# Reshaping a nanobody against a DUF427 protein

The target was a DUF427 domain-containing protein from Maritalea, possibly just one domain of a longer chain. Its site spanned strands and loops, mixing aromatic and aliphatic side chains with charged ones.

Target sequence: MINDIAPNARSVFADAIVRNPRNRDHYMHIQPVGVLVEIYVVDELIAQSEQAVWLQETGKTIYPPRIYLPKTDLRQELSVLDKKTHCPLKGDASYYSYYGKEIAWSYDIPFNFARTIKGLVSYWPERVRMEIGV

Starting nanobody: QVQLQESGGGLVQPGGSLRLSCAASGRTSRNNLISWFRQAPGKEREFVATANGSGTYAFYADSVQGRFTVSRDNAKNTVYLQMNSLKPEDTAVYYCAIEVLDDDGEPKPYWGQGTQVTVSS

The predicted pose of the binder on its target:
């Protein structure tokens, strides 16, 4: 699975605000993590990246920040689930499993105004172990 | 059902320090992220900091990086926000929040009631 390199990785991730053009109160702020991030399932390394970003979304409520890593930094192949959801800010989400458990999602074809998240994968913190600044 | 209770707010002079606590109870696990947010009068609520699931590292908003430190006591299911070098612009109600997956696997947010921090001379 070879997916996109974010087209403006460093410059795009520097404190950018991405706003839904149809709803100015729905937006996200994207910022580099700035250190190495590793994702594990049990003790198996799933992904490892120095290019991770955190994404903080505000909509009907303010959401906890999510970490996204480039798909190109996956160390294991994930299985695509039949699940799909829609976000008016980001686009349609695809979901992924590993060892039979849903652990991750991505927006593979985000809205053009949200293209900074293309090629990134985020993980449920309840279902993986994240090591940051290792 | 999850309940969050913040404590430790108060009045402090610029340059001072405070430590906030967020105690979680109910259907939670140590893997649930607990995040800190704040809201000043007339402003939108903003992200401050979060601890990772293991409690070994945290993410911070740029405005507080280097001044605030998050720690977590998994035995007490409590997250702390140590706030040093406080500035008047840190004045806000501070909230903790958690997302917990429900029985259908959907994330549901829970918020504490908030604790007031006032930084003024």
């Amino acid at each position: 699975m070879i997916n996109d390199i974010a087209p403006n990785a460093r410059s795009v991730f520097a404190d950018a605000i991405v706003r839904n053009p149809r709803n100015r109160d729905h937006y996200m702020h994207i910022q580099p993590v700035g250190v190495l991030v590793e994702i594990y399932v049990v003790d198996e390394l799933i992904a490892q990246s120095e290019q991770a970003v955190w994404l903080q979304e505000t909509g009907k409520t303010i959401y906890p920040p999510r970490i996204y890593l480039p798909k190109t930094d996956l160390r294991q192949e994930l299985s695509v689930l039949d699940k799909k959801t829609h976000c008016p800010l980001k686009g349609d989400a695809s979901y992924y499993s590993y060892y039979g458990k849903e652990i991750a999602w991505s927006y593979d074809i985000p809205f053009n105004f949200a293209r900074t998240i293309k090629g990134l994968v985020s993980y449920w913190p309840e279902r993986v172990r994240m090591e940051i600044g290792v | 059902q999850v309940q969050l209770q913040e404590s430790g707010g108060g009045l402090v002079q610029p340059g001072g320090s405070l430590r906030l606590s967020c105690a979680a109870s109910g259907r939670t696990s140590r893997n649930n992220l607990i995040s800190w947010f704040r809201q000043a009068p007339g402003k939108e609520r903003e992200f401050v900091a979060t601890a990772n699931g293991s409690g070994t590292y945290a993410f911070y908003a740029d405005s507080v990086q280097g001044r605030f430190t998050v720690s977590r006591d998994n035995a007490k299911n409590t997250v702390y926000l140590q706030m040093n070098s406080l500035k008047p612009e840190d004045t806000a109600v501070y909230y903790c929040a958690i997302e917990v997956l429900d029985d259908d696997g959907e994330p549901k947010p829970y918020w504490g009631q908030g604790t007031q921090v006032t930084v003024s001379s």

All structures and binding outcomes described here were computed, and none was measured. Residues are numbered sequentially along each chain, not by an antibody scheme. Each candidate was built from, and compared with, the best design so far, called the reference. Replacements were always in the binder, whose three variable loops are CDR1, CDR2 and CDR3.

## Tyrosine in place of Gly105

Gly105, in CDR3, only grazed the target's Arg127. The predicted effect of tyrosine there was negative. The candidate could not be placed reliably on the target, so contacts offered no explanation, though the loop may have needed glycine's small size or flexibility.

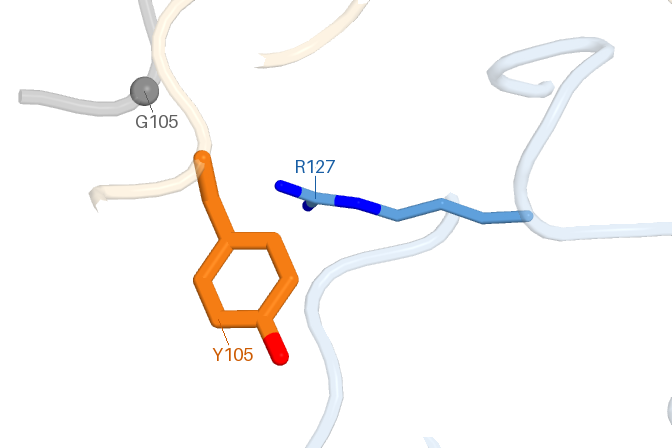
Tyrosine in place of Gly105 near target Arg127, with the old side chain gray, the new one orange and the target blue. In every panel, a dashed line is a polar contact in that particular model; a bond that most other predictions lack is treated as absent in the text.

## Tyrosine in place of Phe59, aspartate in place of Glu99

Phe59 in CDR2 had no steady contact, while Glu99 in CDR3 lay against target Pro64 and formed a salt bridge with target Arg66. The pair was predicted to impair binding severely, and no dependable structure emerged. The shorter aspartate might have struggled to reach Arg66, but neither replacement was tested alone.

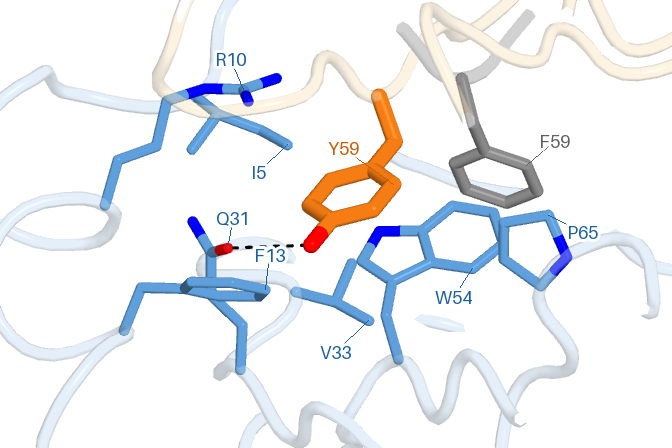
Tyrosine in place of Phe59, with target residues including Gln31, Trp54 and Pro65.

## Arginine in place of Ser54, tyrosine in place of Gly105

The binder's Ser54, in CDR2, lacked a consistent partner, and Gly105 just brushed target Arg127. This candidate came out behind in the prediction. Its placement was uncertain, as with Tyr105 alone, so the tyrosine may have been enough to explain the loss.

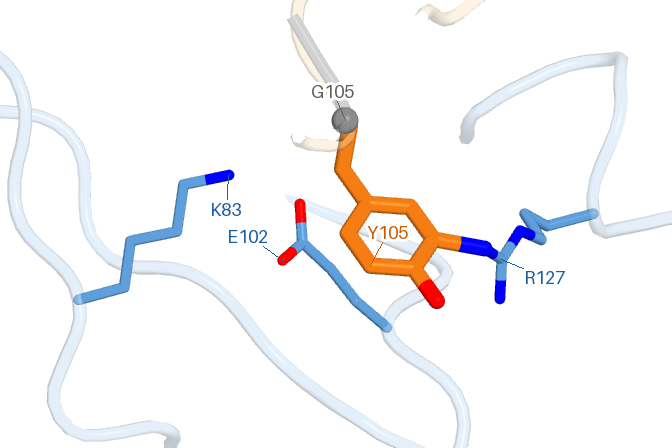
Tyrosine in place of Gly105, with target Lys83, Glu102 and Arg127.

## Lysine in place of Asn31, leucine in place of Pro109

Asn31 in CDR1 rested against target Glu126, and Pro109 in CDR3 made no lasting contact. With both replaced, the modelled interaction got stronger, and this candidate became the reference.

Lys31 kept the Glu126 contact and added a hydrogen bond to its backbone, while binder Asn32 also bonded to that glutamate. Leu109 settled against target Tyr63 and Pro64, a natural setting for a greasy side chain. Either gain could have outweighed the packing lost by binder Arg45 and Glu99.

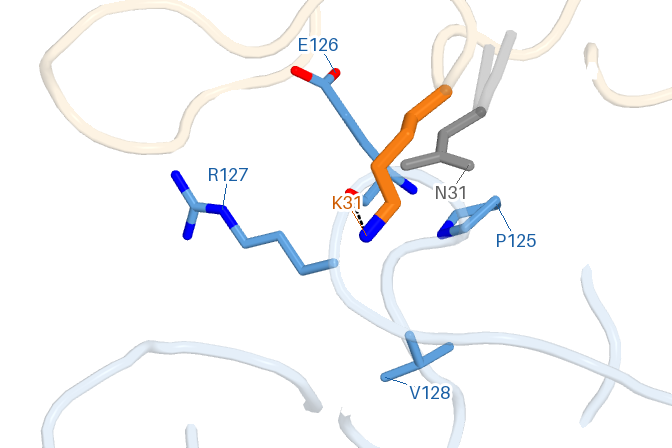
Lysine in place of Asn31, with target Pro125, Glu126, Arg127 and Val128.

## Arginine in place of Ser54, tyrosine in place of Gly105, on the new reference

Ser54 still had no steady partner, while Gly105 now skimmed target Lys83, Glu102, Trp124 and Arg127. The pair was again predicted to be harmful.

Arg54 found no stable contact. Tyr105 leaned on target Glu102 and hydrogen-bonded to target Arg127, but the binder shifted and its Glu106 lost a salt bridge to target Lys83. Accommodating the ring apparently cost more than its contacts returned.

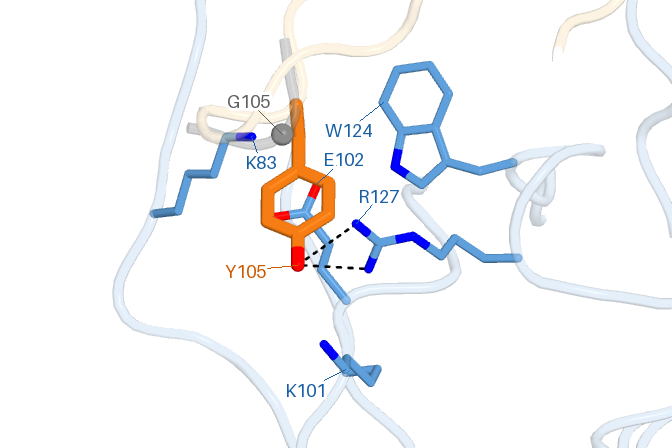
Tyrosine in place of Gly105, with target residues including Lys83, Glu102, Trp124 and Arg127.

## Methionine in place of Tyr57, tyrosine in place of Pro107

Tyr57 in CDR2 nestled against target Trp54, Met130 and Ile132, and Pro107 in CDR3 sat on target Trp124. The predicted effect was strongly negative, with no trustworthy binding orientation. Disturbing two packing sites was a plausible cause, although their shares could not be separated.

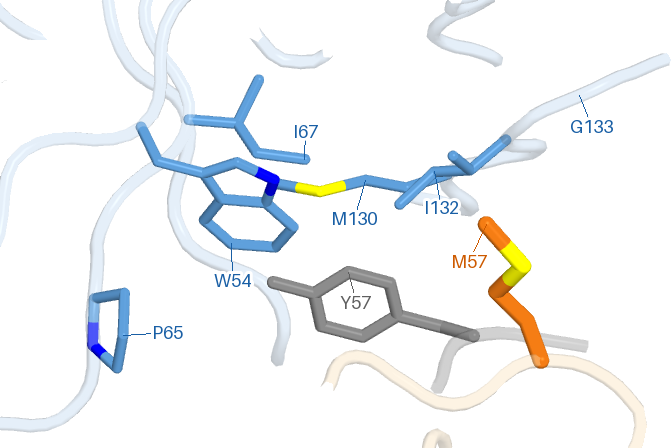
Methionine in place of Tyr57, laid onto the reference's pose, with target residues including Trp54, Met130 and Ile132.

## Tyrosine in place of Phe59, isoleucine in place of Pro107

In this reference, Phe59 touched target Trp54 and Pro65, and Pro107 met target Trp124. The modelled interaction got much weaker.

Both new residues kept those partners, and Tyr59 added a hydrogen bond to target Gln31. However, binder Glu106 lost its salt bridge to target Lys83. Removing proline's rigid ring may have loosened CDR3, but the contacts hardly explained so large a drop.

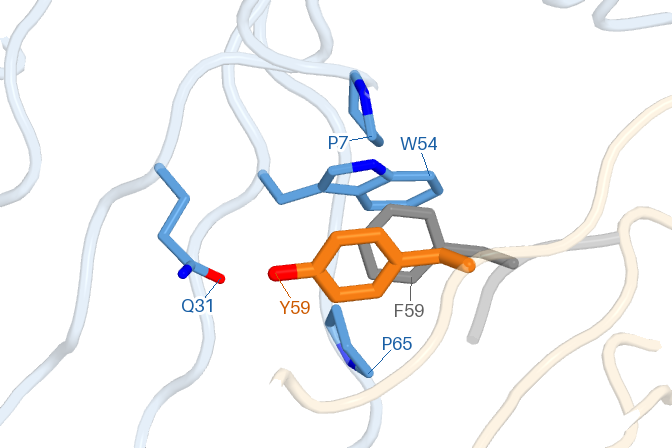
Tyrosine in place of Phe59, with target Pro7, Gln31, Trp54 and Pro65.

## Prolines in place of Lys31 and Leu33, tyrosine in place of Phe59

In CDR1, Lys31 bonded to the backbone of target Glu126 and Leu33 touched target Pro64. Phe59 lay on target Trp54 and Pro65. Together, the replacements were predicted to impair binding.

The binder moved, with Pro33 meeting target Pro125 and Tyr59 bonding to target Gln31. Pro31 had no steady contact, and neighbouring Asn32 lost its bond to target Glu126. The prolines may have bent CDR1 out of a useful shape.

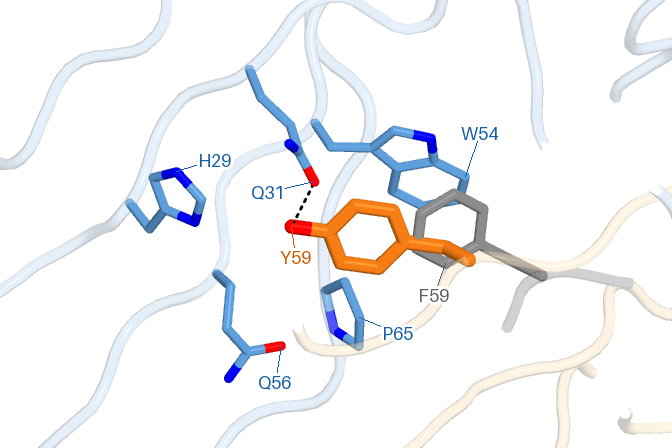
Tyrosine in place of Phe59, with target His29, Gln31, Trp54, Gln56 and Pro65.

## Glutamine in place of Thr50, arginine in place of Ser54, histidine in place of Thr56

Of these CDR2 residues, Thr50 and Ser54 had no regular partners, and Thr56 only brushed target Met130, Glu131 and Ile132. The candidate came out ahead in the prediction, and all three replacements were carried forward.

Arg54 formed a salt bridge with target Glu131, Gln50 grazed target Pro64 and Pro65, and His56 made no steady contact. Some packing by binder Tyr57 and Phe59 disappeared. The charge pairing may have helped, but no single replacement could be credited.

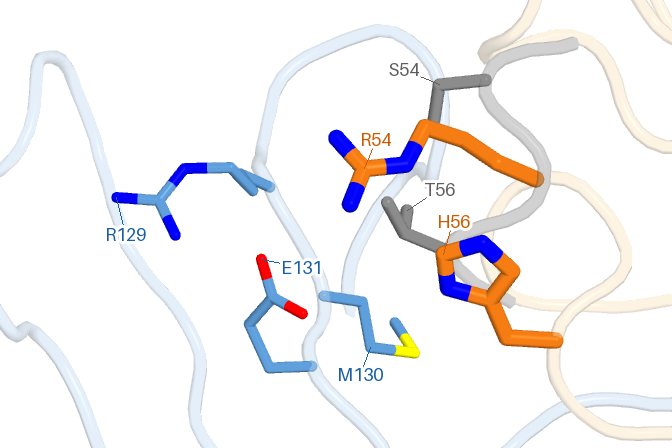
Arginine in place of Ser54 and histidine in place of Thr56, with target Arg129, Met130 and Glu131.

## Leucine in place of Phe59

Phe59 now pressed against target Val33, Trp54 and Ile67. Leucine was predicted to improve binding greatly, and this candidate became the reference.

Leu59 fitted against target Trp54 and Pro65, while binder Tyr57 gained contact with target Ile67. A smaller, still hydrophobic side chain probably let the two binder residues share this patch more comfortably than two aromatic rings could.

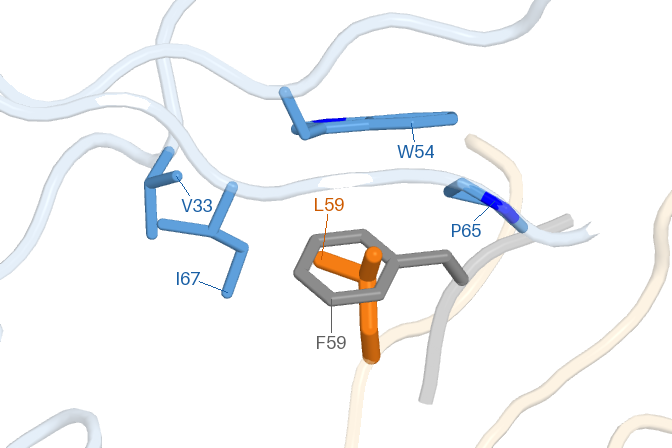
Leucine in place of Phe59, with target Val33, Trp54, Pro65 and Ile67.

## Arginine in place of Lys31

Lys31 lay alongside target Glu126. Arginine was predicted to be harmless but offered no clear gain, so lysine stayed. The contact was unchanged, suggesting that either long, positive side chain suited this acidic neighbour.

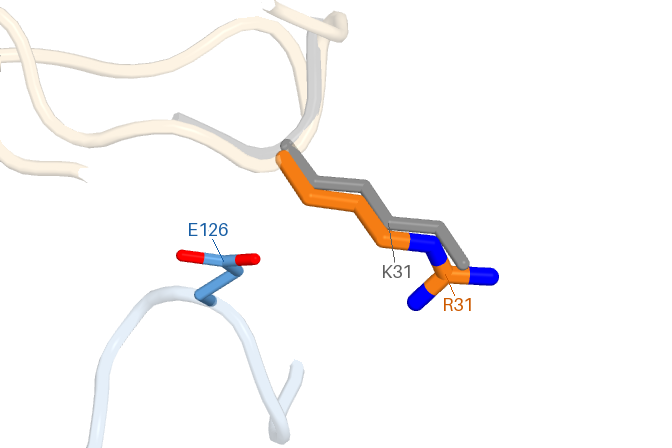
Arginine in place of Lys31, with target Glu126.

## Alanine in place of Leu33, asparagine in place of Arg54, threonine in place of Pro107

Leu33, Arg54 and Pro107 rested on target Pro125, Arg129 and Trp124, respectively. The predicted effect of replacing them was negative.

Ala33 scarcely reached Pro125. Asn54 kept the Arg129 contact and bonded to the backbone of target Val128, and Thr107 stayed on Trp124. Binder Tyr57 lost target Ile67. Thinner hydrophobic packing or a looser CDR3 could have been responsible.

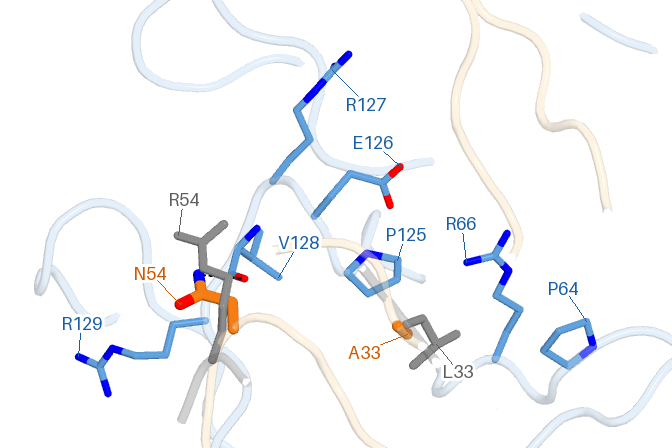
Asparagine in place of Arg54 and alanine in place of Leu33, with target residues including Pro125, Val128 and Arg129.

## Arginines in place of Lys31 and Gly105

Lys31 contacted target Glu126, while Gly105 lightly touched target Trp124 and Arg127. The modelled interaction got weaker.

Arg31 bonded to the backbone of Glu126, but Arg105 found no steady partner. Since Arg31 alone had been neutral, the loss pointed to position 105, where bulk, reduced flexibility or a positive charge near Arg127 may have hurt.

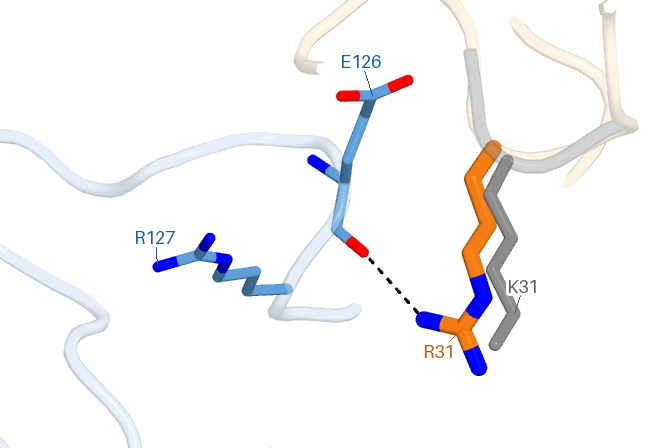
Arginine in place of Lys31, with target Glu126 and Arg127.

## Glutamine in place of Arg54

In the current reference, Arg54 leaned on target Arg129 and no longer bridged to target Glu131. Glutamine left predicted binding about the same and was not kept.

Gln54 retained the Arg129 contact and bonded to the backbone of target Val128. A positive charge therefore seemed unnecessary here, which cast doubt on the importance of the earlier salt bridge.

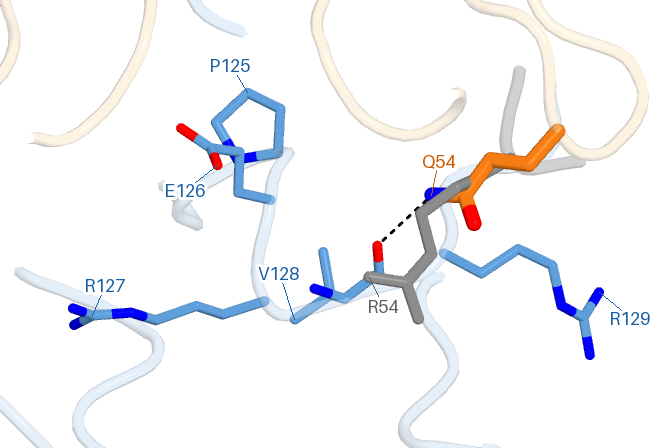
Glutamine in place of Arg54, with the target stretch from Pro125 to Arg129.

## Leucine in place of Gln50, histidine in place of Gly105

Both original residues made only glancing contacts, Gln50 with target Pro64 and Pro65, and Gly105 with target Trp124 and Arg127. This candidate came out far behind in the prediction.

Leu50 reached target Trp54, His105 had no stable partner, and the binder shifted. Its Lys31 and Asn32 lost target Glu126, and its Glu44 approached the like-charged target Asp25. Either replacement might have driven this rearrangement.

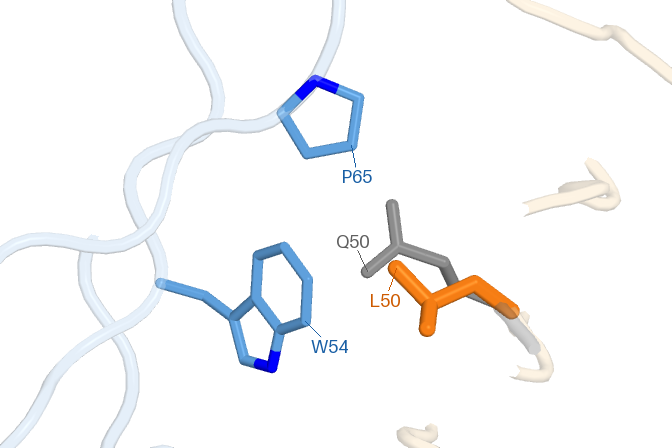
Leucine in place of Gln50, with the reference laid onto the new pose beside target Trp54 and Pro65.

## Threonine in place of Pro107

Pro107 sat against the aromatic side chain of target Trp124. On its own, threonine was predicted to be harmful.

Thr107 merely grazed target Arg66, and binder Leu101 also lost contact with Trp124. Farther away, binder His56 lost a hydrogen bond to target Glu131. Proline probably supplied loop shape as well as packing, which would explain why earlier substitutes could touch Trp124 in candidates that still fell behind.

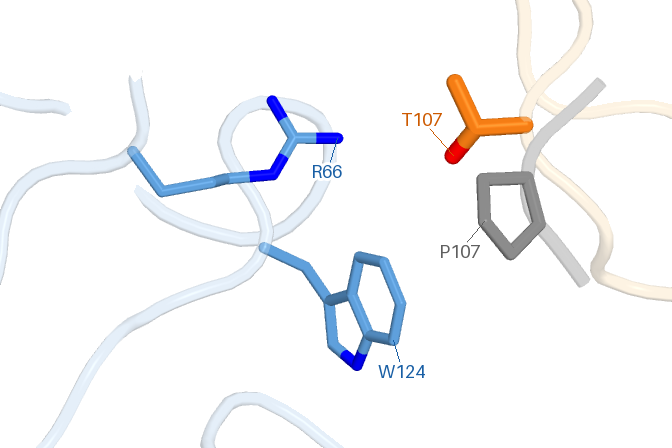
Threonine in place of Pro107, with target Arg66 and Trp124.

## Arginine in place of Lys31, threonine in place of Leu101, lysine in place of Leu109

Lys31 touched target Glu126. In CDR3, Leu101 lay across target Trp124, Glu126 and Arg127, its backbone bonding to Glu126, and Leu109 covered target Pro64. The combination was predicted to impair binding sharply, and no reliable complex emerged.

Because arginine at position 31 had been tolerated, the likelier cause was the exchange of one or both leucines for polar side chains.

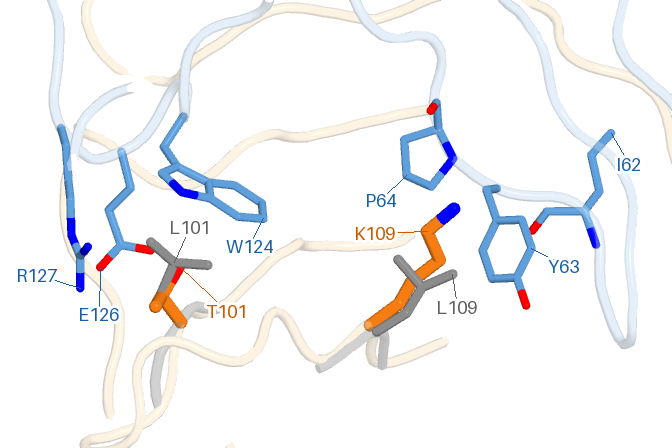
Threonine in place of Leu101 and lysine in place of Leu109, laid onto the reference's pose, with target residues including Pro64, Trp124 and Glu126.

## The resulting design

The best design was the candidate that introduced leucine in place of Phe59. It also carried Lys31, Gln50, Arg54, His56 and Leu109. It came out far ahead of the starting nanobody in the prediction, with a confidently modelled interface.

Final sequence: QVQLQESGGGLVQPGGSLRLSCAASGRTSRKNLISWFRQAPGKEREFVAQANGRGHYALYADSVQGRFTVSRDNAKNTVYLQMNSLKPEDTAVYYCAIEVLDDDGEPKLYWGQGTQVTVSS

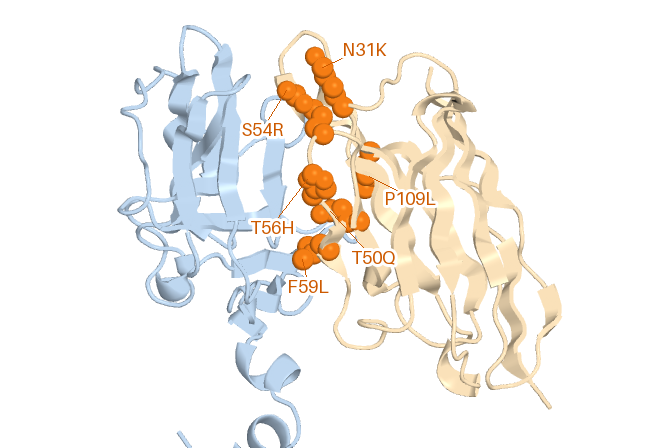
The whole final complex, with the target pale blue, the binder pale orange and side chains that differ from the start as orange spheres.

## What this target wanted from a binder

The predictions favored well-fitted hydrophobic packing. The clearest gain came from Leu59 on target Trp54 and Pro65, beside Tyr57 on target Ile67, Met130 and Ile132. The binder's Leu109 and framework residues Phe37, Arg45, Phe47 and Trp111 covered the target loop from Ile62 to Pro65. Around target Trp124 and Pro125, the favored binder residues were a rigid Pro107 and, less certainly, leucines at 33 and 101.

Polar contacts completed the modelled interface: binder Lys31 and Asn32 met target Glu126, binder Glu99 paired with target Arg66, and binder His56 bonded to target Glu131 and the backbone of target Ile132. Binder position 31 accepted lysine or arginine, and position 54 arginine or glutamine.

The predictions argued against enlarging the binder's Gly105 or replacing its Pro107. Tyrosine at 59, aspartate at 99, prolines in CDR1 and polar residues at 101 and 109 also looked unfavorable, though they were tested only in combinations. Overall, the predictions favored preserving loop shape and snug packing over simply adding hydrogen bonds.